# Designing a minibinder for a Streptomyces GntR-family regulator

The target is a GntR-family regulator from Streptomyces, possibly just one domain of it. Its site is the exposed edge of a β-sheet, with nearby loops and a short helix.

Target sequence: MGDLCVTTRYEFLSDGRPVQLSESWEPMAITDGTPIVLPEMGPLAGMGVVERMHSIGVQVETAVEVPRPARATQAQANLLGISVGDLVLEIERTYYDSDGRPVETADIVVPDVRWEVAYEFGIDGAQ

Starting 64-residue minibinder: EDYELNFGDVPITLPDGTTIEIEVEVEEEDDEDVLLEITETITIRFPDGSTITIRILYEIIRLN

Co-folded model of the target and the binder:
Amino acid sequence: MGDLCVTTRYEFLSDGRPVQLSESWEPMAITDGTPIVLPEMGPLAGMGVVERMHSIGVQVETAVEVPRPARATQAQANLLGISVGDLVLEIERTYYDSDGRPVETADIVVPDVRWEVAYEFGIDGAQ
Amino acid sequence: EDYELNFGDVPITLPDGTTIEIEVEVEEEDDEDVLLEITETITIRFPDGSTITIRILYEIIRLN
Repeated sequence: MGDLCVTTRYEFLSDGRPVQLSESWEPMAITDGTPIVLPEMGPLAGMGVVERMHSIGVQVETAVEVPRPARATQAQANLLGISVGDLVLEIERTYYDSDGRPVETADIVVPDVRWEVAYEFGIDGAQ
Repeated sequence: EDYELNFGDVPITLPDGTTIEIEVEVEEEDDEDVLLEITETITIRFPDGSTITIRILYEIIRLN
């Protein structure tokens, strides 16, 4: 029997217009039997991966995000209401627990390059 | 007294007039790669008439 995984695909619409696509992957070895196994149907829906994982005793320690400019695929263009080859920003994100195990991976697609992507980090023990 | 836990037919109304409607559909798949699909649609309607809609597809898949 292979490992099971929950994939969660999101389409976000503001006033009926698509504004973002997301797809996440969470191994059921971590979430099965918990209230967060279907992330947006449980009691912490909308709270984000970090808070949901903390609620089941999984300490998220590290986030890695890799934003890349890209050209919209046919599938992305269909879902976002844009043209194939239009500029999009693709963001790959992985959260890791305190043992370095990946607990969630997400691919995020934003169709309007005029939107800003901002990062804020705490810097402890800086030289 | 009727139980008030039905989703999909009766939206939740917040004190400011915002409504939240959730629709859920479950489908067992014939595809050997996908064991279960669940569709969830969350619609938030604000008092000014604006909306946010979140369409969500869950799939339970085998990694081998």

The binder's fifth strand pairs with the target's backbone from Asp3 to Asp15. Below, residues belong to the binder unless identified as the target's. Every structure is computed, and every binding outcome is inferred from those structures without measurement. Each candidate edits the incumbent, the best design so far, which stays unless beaten.

## The paired strand and the first loop

What does Ile52→Leu + Arg55→Lys + Tyr58→His do to the starting design? Predicted affinity rises sharply, and this candidate becomes the incumbent. His58 keeps Tyr58's hydrogen bond to the backbone of target Glu40. Lys55 gives up a salt bridge to target Glu11, and Leu52 only grazes the target. Elsewhere, Asn6 forms a backbone hydrogen bond with target Gly46, and Phe7 settles against target Glu40 and Ala45. This second foothold, on the first strand, may explain the gain, though no single edit can be credited.

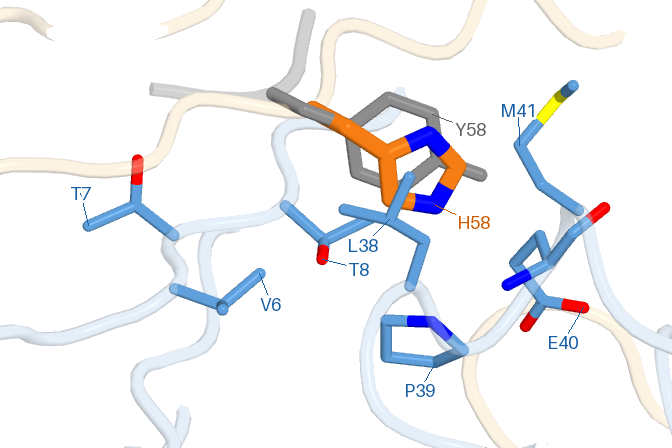
Tyr58→His near target Thr8, Leu38, Glu40 and Met41, with the old side chain gray, the new one orange and target residues blue. These views use one predicted model apiece and draw its polar contacts as dashes; the text counts only contacts that most of the models share.

How does Gly8→Phe + Glu40→Gln + His58→Tyr compare? It comes out behind in the prediction. Tyr58 resumes its original contacts and Gln40 bonds to the backbone of target Glu40. However, Phe8 loses glycine's hydrogen bond to that residue, and the foothold lets go. The loop may need glycine's flexibility here.

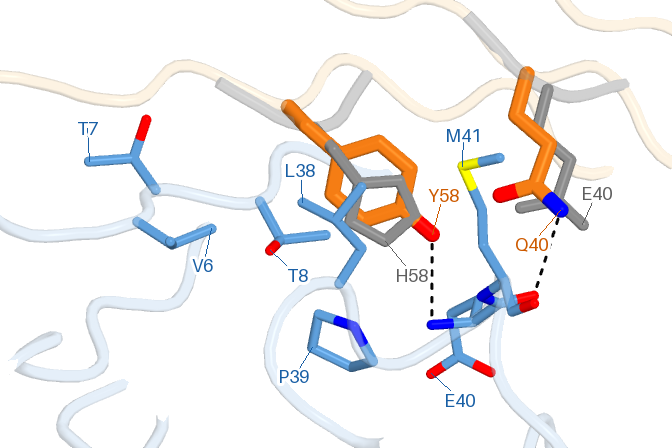
His58→Tyr and Glu40→Gln, with target Thr8, Leu38, Pro39, Glu40 and Met41.

What follows from Asp9→Tyr + Lys55→Met + Leu63→Ile? The modelled interaction gets much weaker. Met55 and Ile63 preserve their predecessors' contacts. Asp9 lay against target Gly48, Val49, Arg93 and Tyr95, hydrogen-bonding to Val49 and Tyr95, whereas Tyr9 finds no stable partner. The foothold also disappears, suggesting that the ring does not fit.

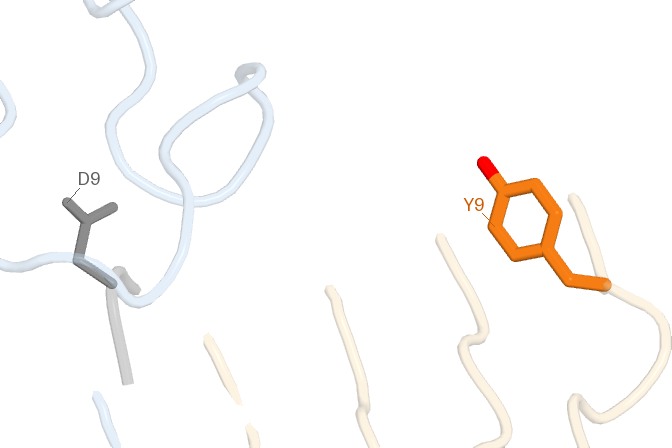
Asp9→Tyr, with the old binder overlaid on the new pose and no target residue near enough to draw.

Is Lys55→Met + Ile56→Met + Glu59→Ile expected to help or hurt? It is expected to hurt badly. Met55 changes no contacts and Met56 additionally reaches target Thr8. Ile59 rests on target Thr7, but cannot replace glutamate's salt bridge to target Arg9. The extra packing apparently fails to offset losing both that bridge and the foothold.

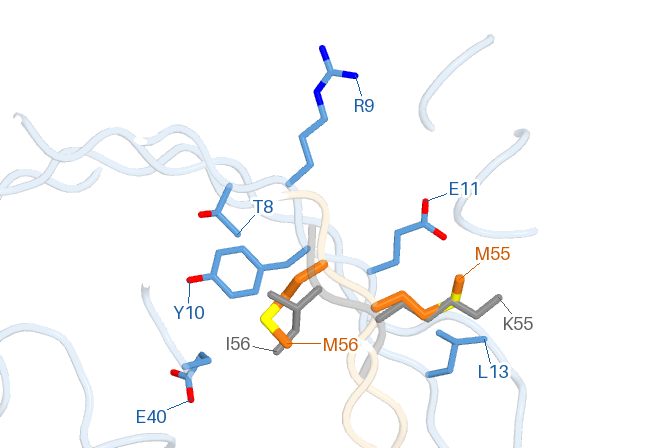
Ile56→Met and Lys55→Met beside target Thr8, Tyr10, Glu11, Leu13 and Glu40.

Where does Asp9→Glu + Glu40→Val + Ser50→Gly land? It comes out far behind in the prediction. Val40 still touches target Met41, and position 50 still just brushes target Asp15. Glu9 keeps aspartate's charge but none of its contacts, and the foothold is lost. Length may matter more than charge in this loop.

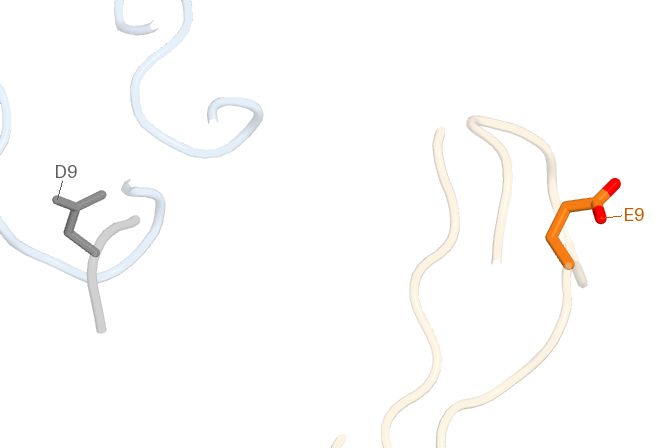
Asp9→Glu, with the old binder superposed on the new pose and no target residue within drawing range.

What happens with Phe7→Tyr + Leu52→Asn + Ile56→Phe? Predicted affinity falls steeply. The binder can no longer be placed reliably, so its contacts cannot explain why. Phe7 touched target Glu40, Ala45 and Gly46, while Ile56 touched target Tyr10 and Glu40. Enlarging both could crowd that area, and asparagine in place of Leu52 could destabilize the strand.

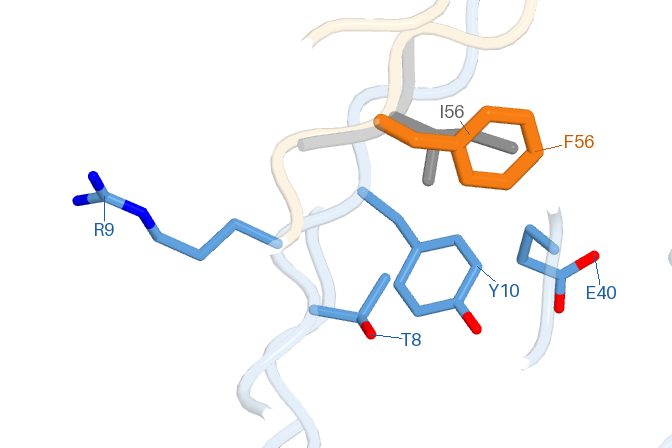
Ile56→Phe with target Thr8, Arg9, Tyr10 and Glu40.

How does Gly8→Glu + Asp9→Ser + Thr53→Met fare? The modelled interaction gets weaker. Met53 holds target Leu13 as threonine did, but both loop positions lose their contacts, and Asn6 and Phe7 detach. Serine is small, so bulk at position 9 is an unlikely cause; replacing Gly8 may again be costly.

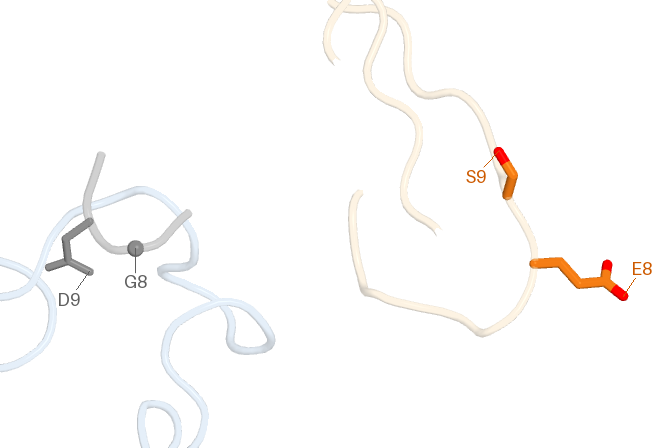
Asp9→Ser and Gly8→Glu, with the old binder laid over the new pose and no target residue close enough to show.

## Side chains along the sheet edge

What is the effect of Asn6→His + Lys55→Arg + Leu63→Val? These edits are expected to hurt greatly. Arg55 restores the salt bridge to target Glu11, while the shorter Val63 stops packing against target Asp3. His6 loses the bond to target Gly46, and Phe7 comes away too. That bond used the backbone, so asparagine may act by shaping the chain.

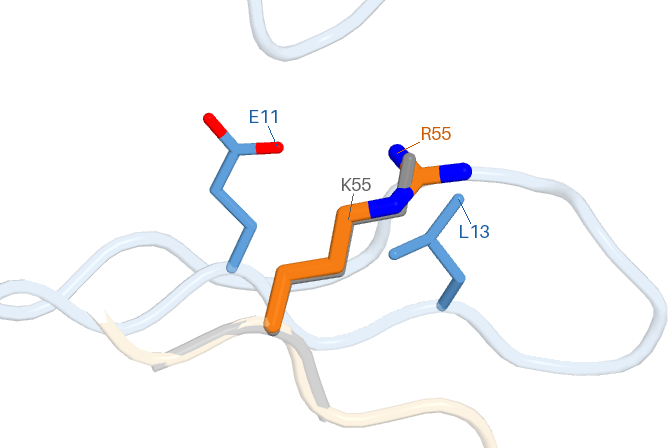
Lys55→Arg beside target Glu11 and Leu13.

And Ile38→Met + Lys55→Leu + Glu59→Leu? Predicted affinity drops a long way. Met38 adds contact with target Leu38, Leu55 with target Glu11, and Leu59 with target Thr7. Yet the foothold and the bridge to target Arg9 vanish. Hydrophobic side chains seem poor partners for this charged stretch.

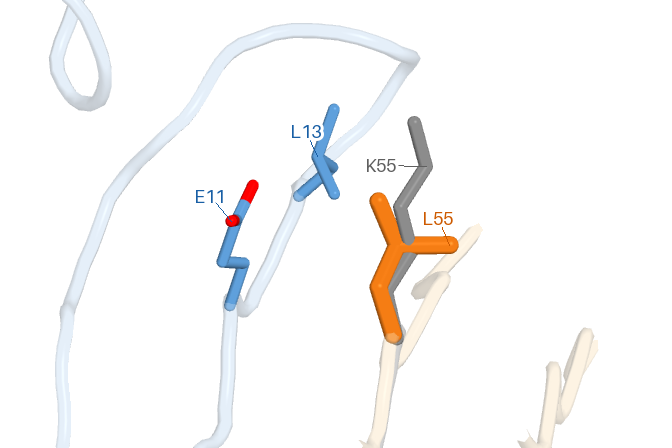
Lys55→Leu with target Glu11 and Leu13.

What comes of Val10→Leu + Thr51→Asn + Glu59→Asn? This candidate finishes far behind in the prediction. Asn51 retains both hydrogen bonds to target Asp15. Leu10 loses valine's contact with target Phe12, neutral Asn59 forms no salt bridge, and the foothold goes. Polarity alone may not suffice opposite target Arg9.

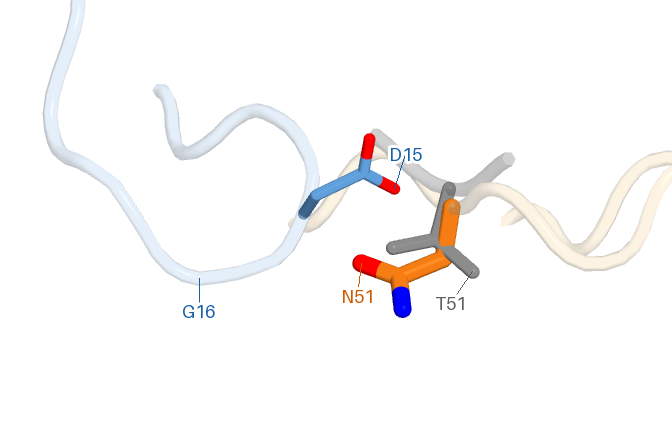
Thr51→Asn next to target Asp15 and Gly16.

## The first strand and the binder's turns

Which way does Asp9→Gly + Leu14→Ile + Glu32→Pro move things? The modelled interaction gets stronger, and all three edits carry forward. Gly9 surrenders aspartate's contacts and merely skims target Arg93, and Gly8 loses its hydrogen bond. But Asn6 now also meets target Gly48, and Phe7 exchanges target Ala45 for target Tyr10 and Phe12. Glycine may permit a turn that tyrosine, glutamate and serine disfavor. Ile14 and Pro32 make no lasting target contact, though they could steady the fold.

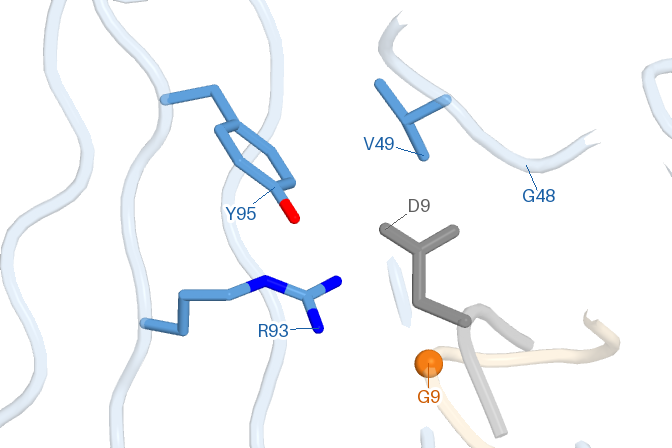
Asp9→Gly with target Gly48, Val49, Arg93 and Tyr95.

How does Phe7→Ile + Glu29→Pro + Thr43→Arg measure up? It comes out ahead in the prediction and is the new incumbent. Of phenylalanine's partners, Ile7 keeps only target Tyr10. In return, Asn6 adds a backbone bond to target Gly48, and Gly8 regains its bond to target Glu40. A compact, strand-favoring side chain may let the backbone settle closer. Pro29 and Arg43 have no stable target partner but could contribute indirectly.

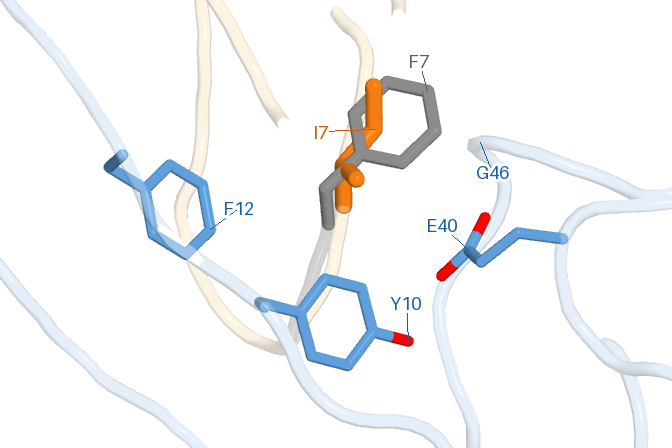
Phe7→Ile among target Tyr10, Phe12, Glu40 and Gly46.

## The middle strands and the sheet edge

What about Val26→Glu + Thr39→Ser + Glu40→Lys? Predicted affinity is about unchanged, so the incumbent stays. Positions 26 and 39 remain off the interface. Lys40 still touches target Met41 and adds a hydrogen bond to the backbone of target Glu40, while Gly8 loses its own. His58 gains target Thr8 and Leu38. These changes may roughly cancel.

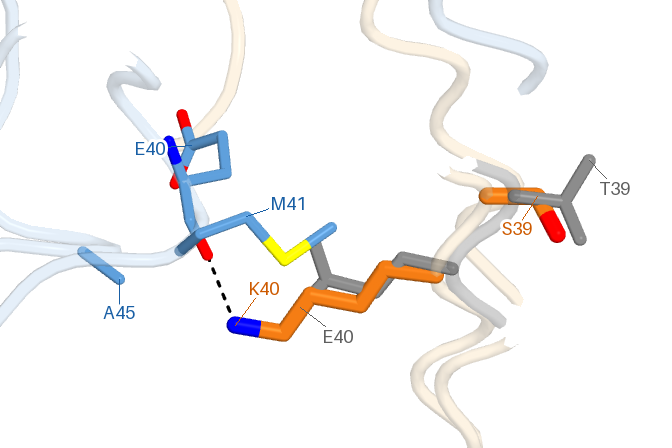
Glu40→Lys and Thr39→Ser near target Glu40, Met41 and Ala45.

What does Thr39→Ser + Glu40→Lys + Thr53→Glu give? It too comes out level in the prediction and is set aside. The same exchanges occur around Lys40. Glu53 stops packing against target Leu13 but keeps the backbone bond, suggesting that pairing matters more here than the side chain.

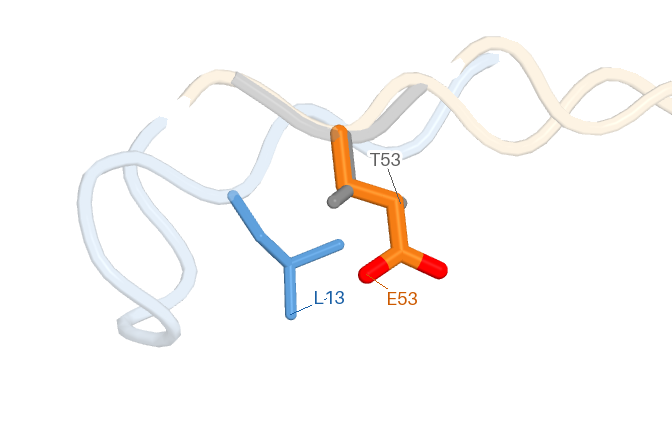
Thr53→Glu beside target Leu13.

Where does Leu52→Thr + Ile54→Arg + Glu59→Ala stand? Predicted affinity falls. Thr52 gains a hydrogen bond to the backbone of target Leu13. Arg54 keeps isoleucine's contact with target Phe12, though it brings charge to a hydrophobic spot. Ala59 forfeits the salt bridge, Leu5 leaves target Gly46, and Asn6 loses its bond to target Gly48. These losses plausibly outweigh the new bond.

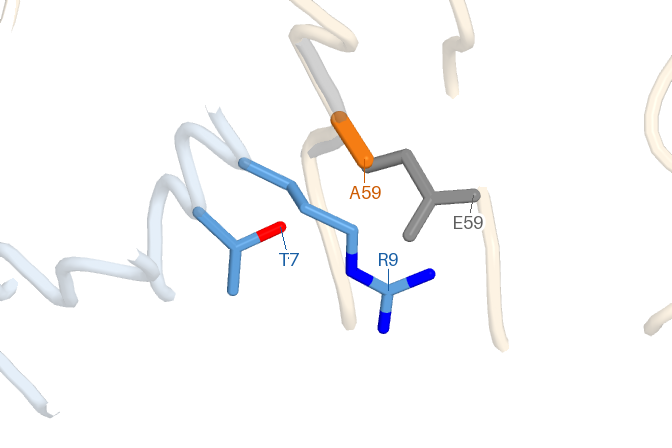
Glu59→Ala opposite target Thr7 and Arg9.

## The hydrophobic flanks

How does the design respond to Leu5→Glu + Ile7→Met + Val10→Lys? The modelled interaction gets far weaker. The three positions lose their packing against target Gly46, Tyr10 and Phe12, respectively, and Asn6 loses both backbone bonds. Two new charges and a flexible methionine probably suit this nonpolar patch poorly.

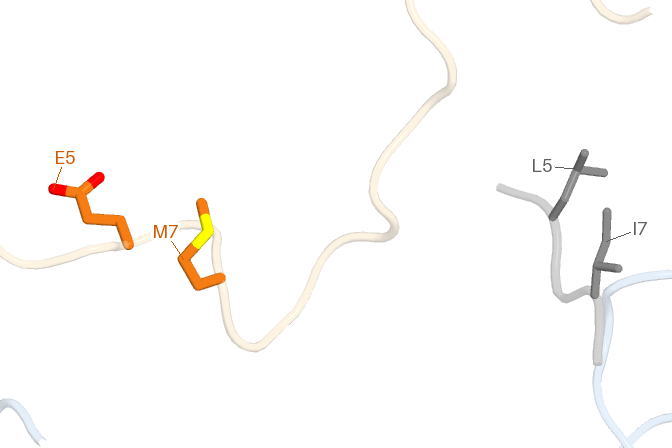
Ile7→Met and Leu5→Glu, with the old binder aligned to the new pose and no target residue near enough to appear.

What is the outcome of Ser50→Thr + Ile56→Leu + Ile60→Phe? The combination is expected to hurt. Thr50 makes firmer contact with target Asp15, and Leu56 adds target Thr8. Phe60 keeps target Met28 and Leu38, trading target Leu4 for target Val6 and Val37. Contacts mostly increase, so they do not explain the result; losing two strand-favoring isoleucines might.

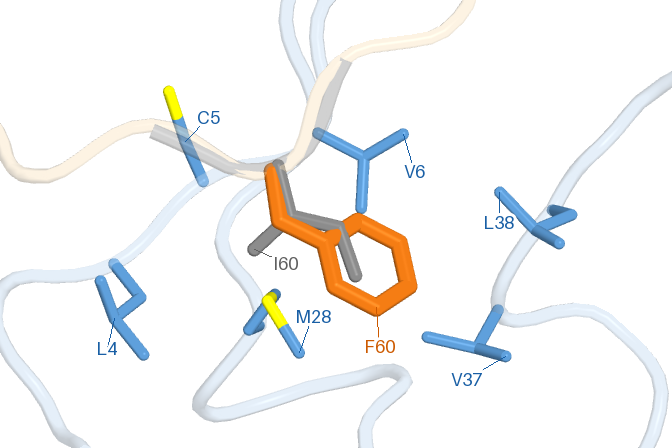
Ile60→Phe amid target Leu4, Val6, Met28, Val37 and Leu38.

## What the target wants

The best design is the candidate that introduced Phe7→Ile + Glu29→Pro + Thr43→Arg, retaining Leu52, Lys55, His58, Gly9, Ile14 and Pro32. It comes out far ahead of the start in the prediction, with a confidently modelled interface.

Its sequence: EDYELNIGGVPITIPDGTTIEIEVEVEEPDDPDVLLEITETIRIRFPDGSTLTIKILHEIIRLN

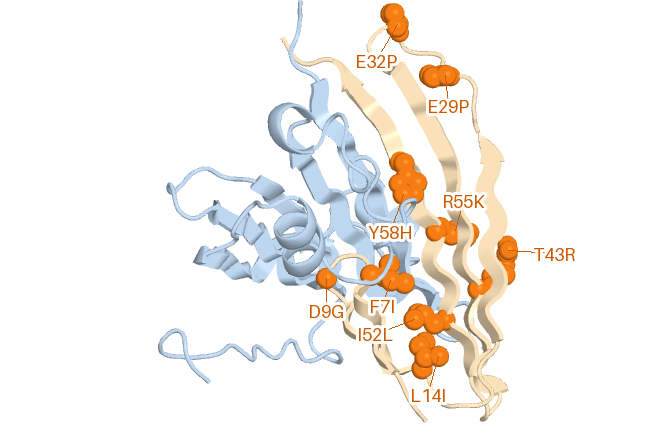
The final complex, with the target pale blue, the binder pale orange and side chains that differ from the start as orange spheres.

Because edits came in groups, individual preferences are inferences. The predictions favor a strand spanning positions 51 to 63, paired with the target's sheet edge. Along it, they favor branched hydrophobic side chains at 54, 56 and 60, facing target Phe12, Tyr10 and Met28. They also favor His58 beside target Glu40 and Met41, and acidic Glu59 opposite target Arg9. A salt bridge from position 55 appears dispensable.

They equally favor a second foothold: Asn6 bonded to target Gly46 and Gly48, nonpolar Leu5, Ile7 and Val10, and flexible glycines at 8 and 9. They disfavor bulk in that loop, charge on the nonpolar positions around it, and extra packing gained at the expense of the foothold or the Glu59 salt bridge.